# A nanobody against the circadian clock protein KaiB

Target, KaiB from Betaproteobacteria: MGEHGKFKYRFLLYVTGRTPRSLRACANLRHICEQYLGGEGIAYELSLIDILEHPELAETAHILATPAMIRTAPPPVCRIIGDLSDAAKVLAALGILDSDLPSGPSHKENMP

Starting nanobody, numbered sequentially along the chain: QVQLVESGGGVVQAGGSLRLSCAASGSNYRITEEAWYRQAPGNVRRLVAAIPKGGEPPNYEDSVRGRFTISRDNAENTVSLQMNSLKPEDTAIYYCNVESVNFPGGILIWSWGQGTQVTVSS

Computed backbone of the complex, before any changes:
């Protein structure tokens, strides 16, 4: 890891209280980050924001439904609504799955 | 945002000791859960040591048990890994991984340090 911050992912996860759905969304995002970013040596930061404690942050970010995940780095900004239970859809939206890998002559049947 | 700075790495002879430190920079952050990982050349990053929440004892990778000790200093807002009886197999980049809380708002943040190199020569 030579260049700090260049490959750093930043996530903000907005929730409303400690509900089962909020806990599930947090667990899902942490698992995805640990497995697909941490396991590959990619630095990340994840912040959990409870809008009951920080309603001004929800307003500033235009949060209309929770749970809501915003990836603020790298560009472009990405938003996902819901409890993030479908990891494949989350990874695809975040550009982490092989559907976002560079195109090449290889056949991708053997890659996760 | 929390910046984590690892220090204490370097080159050491087999059998020697090093103490790694990871300090959280930024006002109003307190470390609440911590771990150290390492990544040897050509390998994936693997857990070395962790202190779980809830007062549970630290856990260690089998290959470092009895040689490494993880600790947290709440007054200094730092996490440390004392590494004794170092072996060439311990050569790797070491990363701290922490959960911290931002006060006064109680925002939980999970973040990684930038890594510090440990090289153990035979």
């Amino acid at each position: 890891m030579g260049e700090h911050g260049k490959f750093k992912y930043r996530f903000l996860l907005y929730v409303t209280g400690r509900t089962p759905r909020s806990l599930r969304a947090c667990a899902n995002l942490r698992h995805i980050c640990e497995q697909y970013l941490g396991g590959e040596g990619i630095a990340y930061e994840l912040s959990l924001i409870d809008i009951l404690e920080h309603p001004e942050l929800a307003e500033t970010a235009h949060i209309l439904a929770t749970p809501a995940m915003i990836r603020t780095a790298p560009p472009p900004v990405c938003r996902i609504i819901g409890d993030l239970s479908d990891a494949a859809k989350v990874l695809a939206a975040l550009g982490i799955l092989d559907s976002d890998l560079p195109s090449g002559p290889s056949h991708k049947e053997n890659m996760p | 945002q929390v910046q984590l700075v690892e220090s204490g790495g370097g080159v050491v002879q087999a059998g020697g000791s090093l103490r790694l430190s990871c300090a959280a920079s930024g006002s109003n952050y307190r470390i609440t859960e911590e771990a150290w990982y390492r990544q040897a050349p050509g390998n994936v990053r693997r857990l070395v040591a962790a202190i779980p929440k809830g007062g549970e004892p630290p856990n260690y990778e089998d290959s470092v048990r009895g040689r490494f000790t993880i600790s947290r200093d709440n007054a200094e807002n730092t996490v440390s890994l004392q590494m004794n009886s170092l072996k060439p197999e311990d050569t790797a980049i070491y990363y701290c991984n922490v959960e911290s809380v931002n006060f006064p708002g109680g925002i939980l943040i999970w973040s990684w340090g930038q890594g510090t190199q440990v090289t153990v020569s035979s």

All structures and binding outcomes here were computed, and none was measured.

## The CDR loops

In trial 1, the P104->I/G106->D variant was predicted to bind less tightly than the starting nanobody, the first working design. Neither CDR3 residue had held a steady target contact, yet the variant could not be placed reliably. Replacing proline and glycine changes a loop's conformational preferences, which may have mattered.

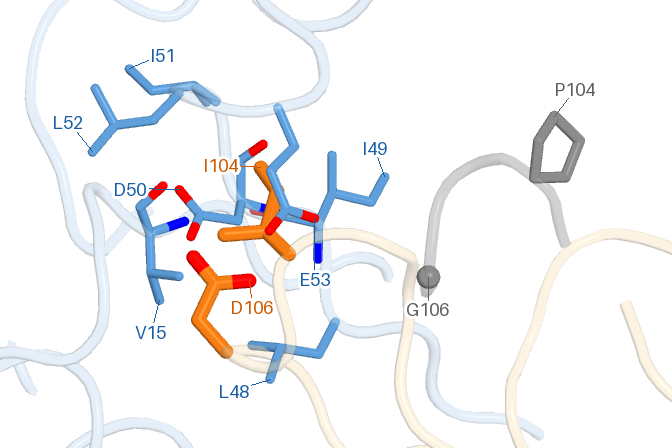
P104->I/G106->D overlaid on the earlier pose near target L48, D50 and E53, with old side chains gray, new ones orange and target residues blue. Throughout, dashed lines are the polar contacts of just the one model drawn; the description keeps to bonds found in a majority of the models.

Trial 2, K53->Y/F103->I, drew a prediction of weaker binding. Binder K53 in CDR2 and F103 in CDR3 had no consistent contact with KaiB, so the contacts did not explain why the variant's pose became uncertain.

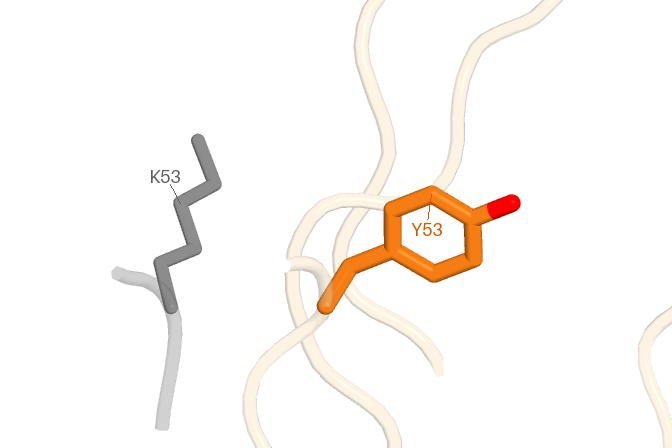
K53->Y overlaid on the earlier pose, with no target residue close enough to draw.

Introducing I107->W/S111->F in trial 3 lowered the predicted affinity. In CDR3, I107 had rested against target H54, while S111 only grazed target Y44 and E45. No dependable pose emerged, perhaps because the aromatic rings needed more room than was available.

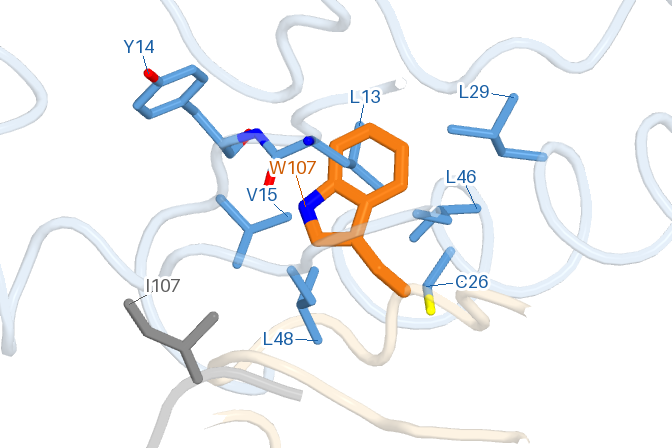
I107->W overlaid on the earlier pose near target Y14, C26, L46 and L48.

## CDR3 along the target strand

The G105->T/L108->I variant of trial 4 was expected to bind less tightly than the working design. Binder G105 had made a backbone hydrogen bond to target H54, and L108 had paired its backbone with target L48 while also leaning on that residue. The variant's placement was unresolved, and either edit could have been responsible.

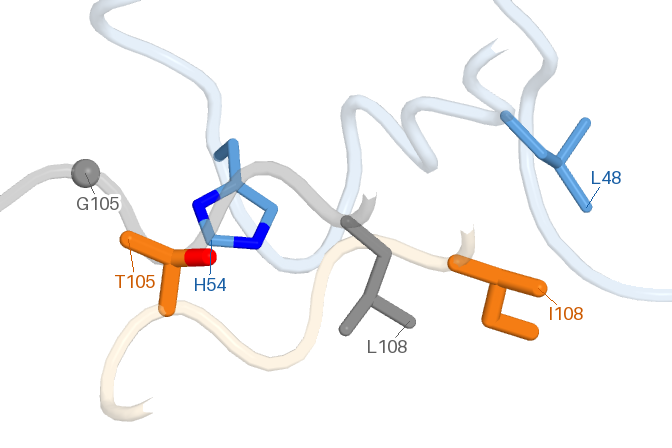
G105->T/L108->I with target L48 and H54.

For trial 5, G105->E/I109->V, the computed call was worse. Binder I109 had lain across E45 and S47 on a target strand. Valine shortened that side chain, while glutamate removed glycine's backbone freedom at 105. Either might have unsettled the complex, which had no trustworthy pose.

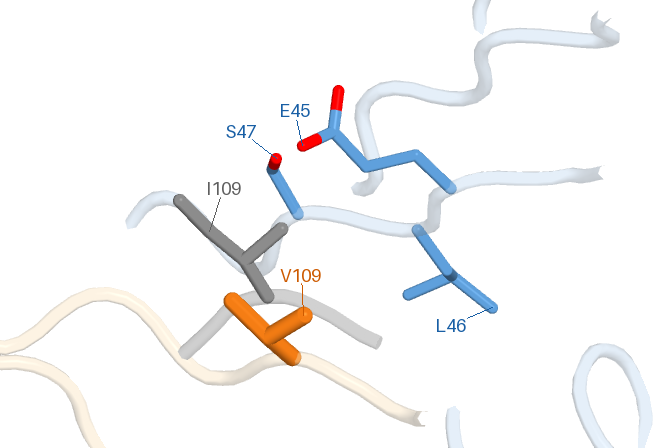
I109->V with target E45, L46 and S47.

Trial 6 introduced L108->V/W110->E and reduced the modelled affinity. Binder W110 had nestled between target helix residues C26 and R30 and strand residues L46 and L48, pairing its backbone with L46. Glutamate probably could not replace that broad ring surface, although valine also shortened the side chain facing target L48. The pose became unreliable.

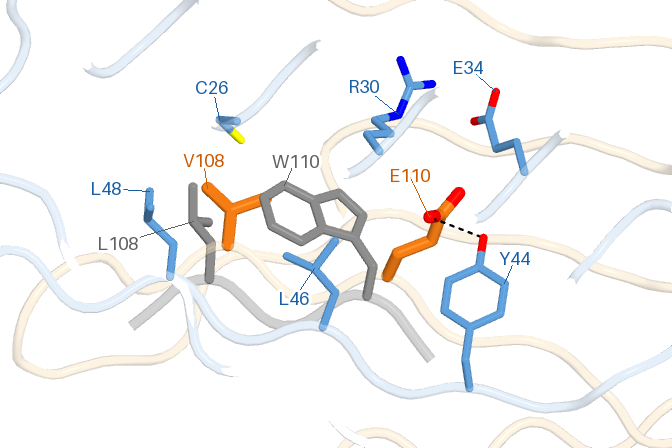
L108->V/W110->E with target C26, R30, L46 and L48.

The I107->V/L108->I variant in trial 7 was predicted to bind more weakly. Both edits were conservative, but they reshaped the side chains meeting target H54 and L48, and no convincing pose remained. The fit here may depend on shape as well as hydrophobicity.

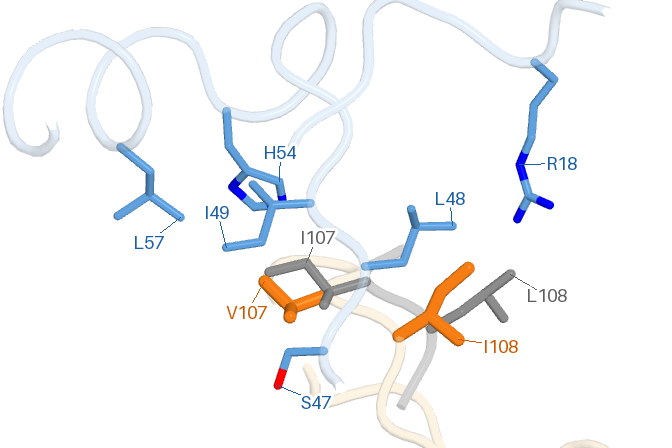
I107->V/L108->I with target L48, I49, H54 and L57.

Trial 8, L108->I/I109->T, drew a prediction of tighter binding and became the working design. Binder I108 kept the backbone pairing with target L48 but lost leucine's packing. T109 still lay against target E45 and added a hydrogen bond to S47, while framework W112 gained a backbone pairing with target Y44.

Threonine plausibly suited this spot because it favors a strand conformation and offers a hydroxyl to polar neighbors. Since L108->I had also appeared in two losing variants, T109 was the likelier contributor, but neither edit was isolated.

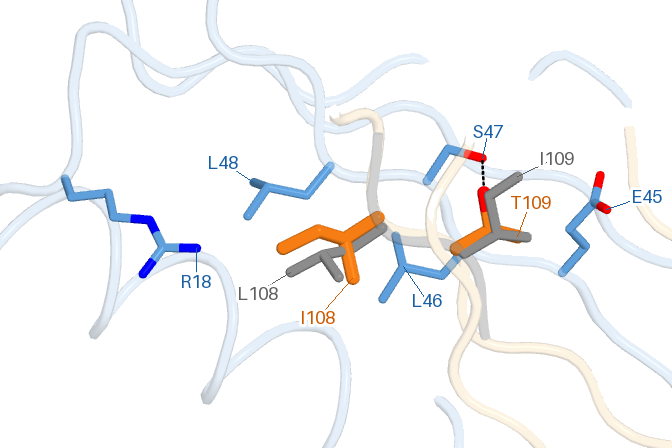
L108->I/I109->T with target E45, S47 and L48.

## Between the target helix and strand

Introducing W110->D/S111->M in trial 9 sharply lowered the predicted affinity, leaving no reliable pose. Aspartate put a small, charged group where the binder's tryptophan had covered target C26, R30, L46 and L48. That probably mattered more than replacing S111, which had only brushed the target.

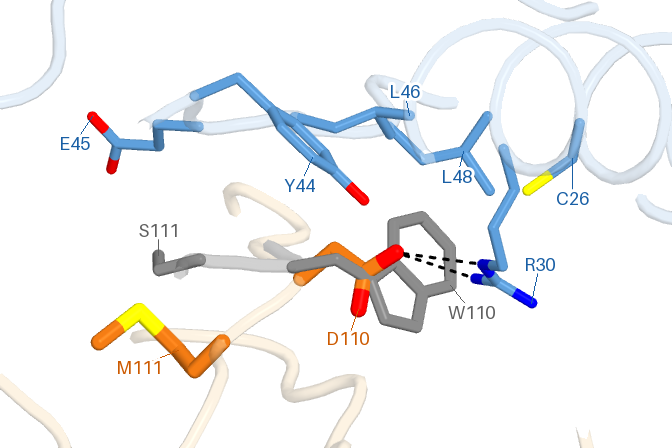
W110->D/S111->M with target C26, R30, E45 and L46.

The G105->L/I107->T variant of trial 10 was expected to bind far less tightly. In the working design, G105 hydrogen-bonded to target H54, and I107 sat against I49 and H54. The variant could not be positioned with confidence. Threonine offered less nonpolar surface, and leucine may have restricted the loop, as any replacement for glycine could.

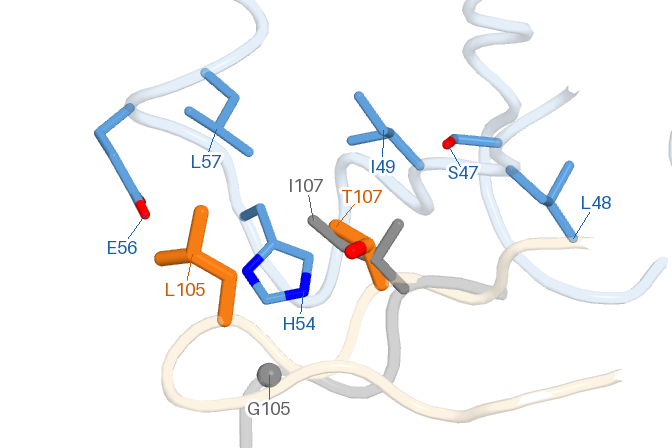
G105->L/I107->T with target I49, H54 and L57.

For trial 11, T109->E/W110->E, the computed call was much worse, with the pose undetermined. The edits removed both the binder's threonine, which had bonded to target S47, and the ring that had bridged helix and strand. A glutamate at 109 would also face target E45, inviting repulsion.

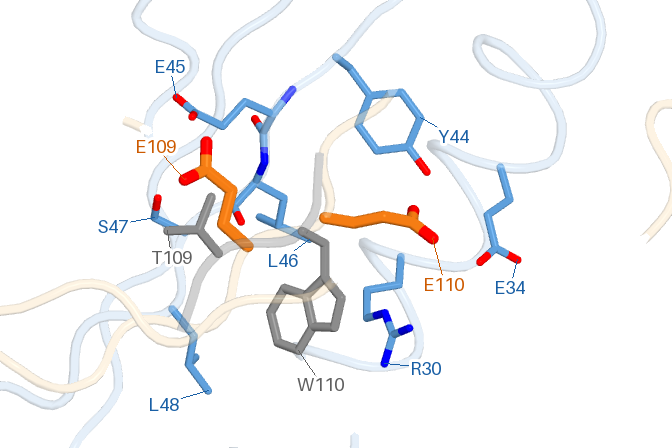
T109->E/W110->E overlaid on the earlier pose near target R30, E45, L46 and S47.

Trial 12 introduced T109->I/W110->K, and the modelled affinity fell steeply. Isoleucine gave up the hydroxyl facing target S47, but it had been compatible with a pose in the starting design. The lack of one here therefore pointed toward lysine, a narrow, positively charged substitute for tryptophan beside target R30.

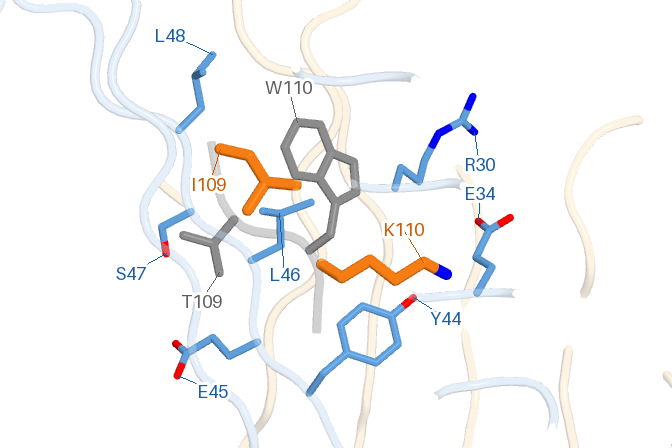
T109->I/W110->K with target R30, E45, S47 and L48.

The T109->N/S111->D variant in trial 13 was predicted to bind less tightly, and its placement was doubtful. Asparagine is polar but lacks threonine's strand-favoring branch, so it may have fitted poorly over target E45 and S47. Aspartate also brought negative charge to where S111 had grazed E45.

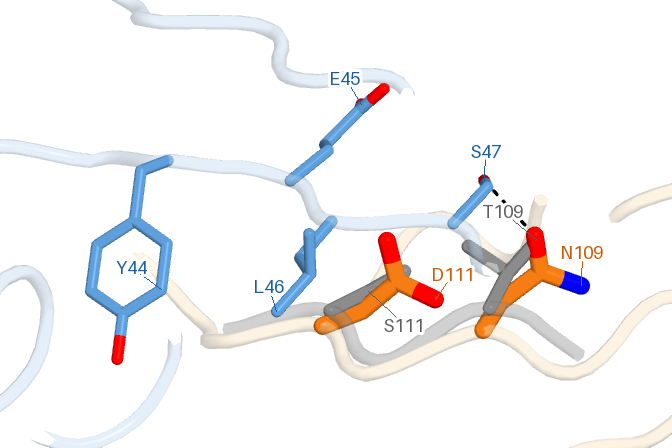
T109->N/S111->D with target Y44, E45 and S47.

## The CDR3 tip and adjoining strand

Trial 14, P104->E/G106->S, drew a prediction of stronger binding and was carried forward. Neither original residue had made steady contact. Binder E104 now just brushed target H54, and S106 paired its backbone with target D50, extending the pairing along the strand.

Binder G105 moved its backbone hydrogen bond from target H54 to R18, I107 lost its contact with H54, and framework R45 gained a salt bridge to target E34. This suggested that the loop had resettled, though the pair changed in trial 1 showed that not every substitution at these positions would help.

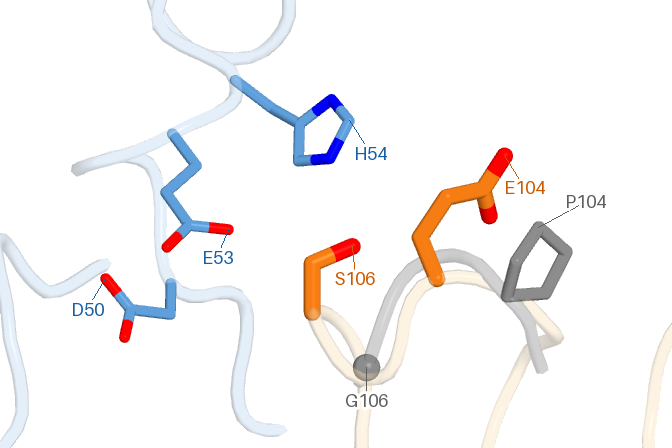
P104->E/G106->S with target D50, E53 and H54.

Introducing S106->L/T109->I in trial 15 greatly reduced the predicted affinity, and no credible pose remained. Binder S106 had paired with target D50 through backbone atoms that leucine also has. Losing the T109 hydrogen bond to target S47 may have contributed, but the contacts did not explain so large a drop.

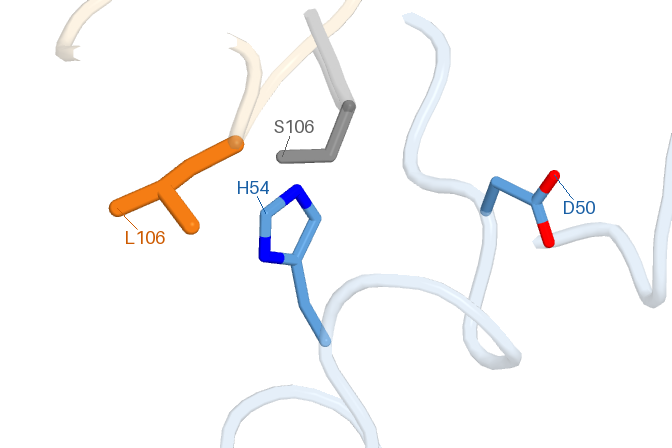
S106->L with target D50 and H54.

The W110->V/S111->K variant of trial 16 was expected to bind much more weakly. Valine, though hydrophobic, was probably too small to span target C26, R30, L46 and L48. Lysine replaced binder S111, which by then hydrogen-bonded to target E45. Any attraction to that glutamate was not enough to secure a pose.

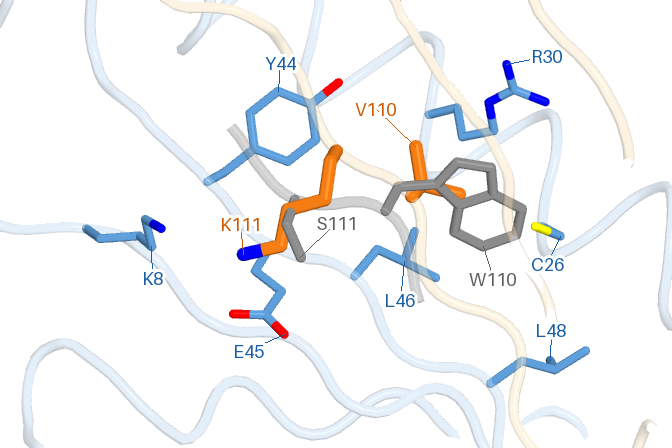
W110->V/S111->K with target C26, R30, E45 and L46.

For trial 17, I108->E/T109->D, the computed call was substantially worse, with no settled placement. Binder I108 had paired with target L48, and T109 had met E45 and S47. Carboxylates beside a leucine and a glutamate plausibly brought a desolvation cost and repulsion, and aspartate is also a poor strand former.

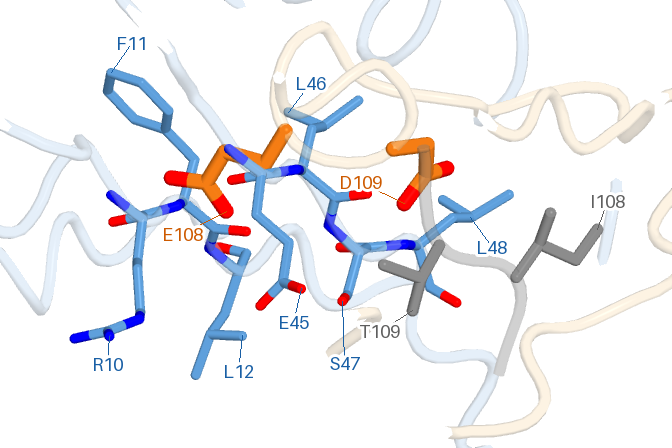
I108->E/T109->D overlaid on the earlier pose near target E45, L46, S47 and L48.

Trial 18 introduced V101->T/S106->F, raised the predicted affinity and became the working design. Binder position 101 had no steady contact before or after. F106 kept the backbone pairing with target D50 and added packing against H54 and L57, while binder S111 gained contact with target F7. The ring's reach onto that histidine and leucine offered the likeliest explanation, although T101 could have acted indirectly.

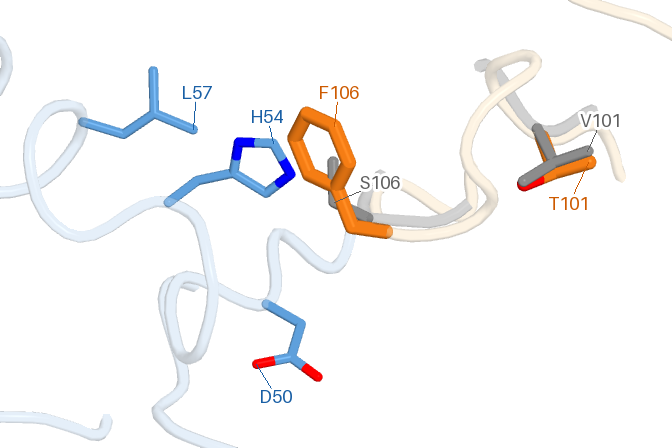
V101->T/S106->F with target D50, H54 and L57.

## The whole interface

The best design came from trial 18 and carried V101->T/P104->E/G106->F/L108->I/I109->T relative to the start. It was predicted to bind far better than the starting nanobody, with moderate confidence in the modelled interface.

Final nanobody: QVQLVESGGGVVQAGGSLRLSCAASGSNYRITEEAWYRQAPGNVRRLVAAIPKGGEPPNYEDSVRGRFTISRDNAENTVSLQMNSLKPEDTAIYYCNVESTNFEGFIITWSWGQGTQVTVSS

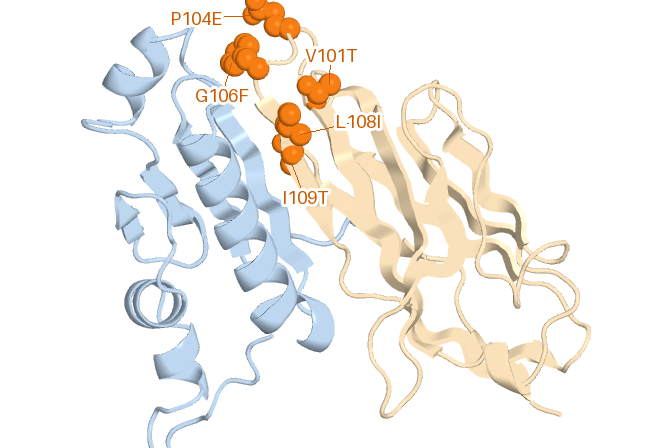
The final complex, with the target pale blue, the binder pale orange and side chains that differ from the start as orange spheres.

The predictions favor a binder that lies along KaiB's strand, pairing the backbones of binder 106, 108, 110 and 112 with target D50, L48, L46 and Y44. On that base, they favor tryptophan at 110 between helix and strand, a small, branched hydroxyl side chain at 109 facing target E45 and S47, and an aromatic ring at 106 reaching target H54 and L57. Isoleucines at 107 and 108 fit this arrangement, with framework R45 supplying a positive charge toward target E34.

They argue against smaller or charged replacements for binder W110, and against acidic residues at 108, 109 and 111. They also favor keeping G105, I107 and S111, since every variant that changed one of them fared worse. All edits were made in pairs, so these preferences for individual positions remain inferences.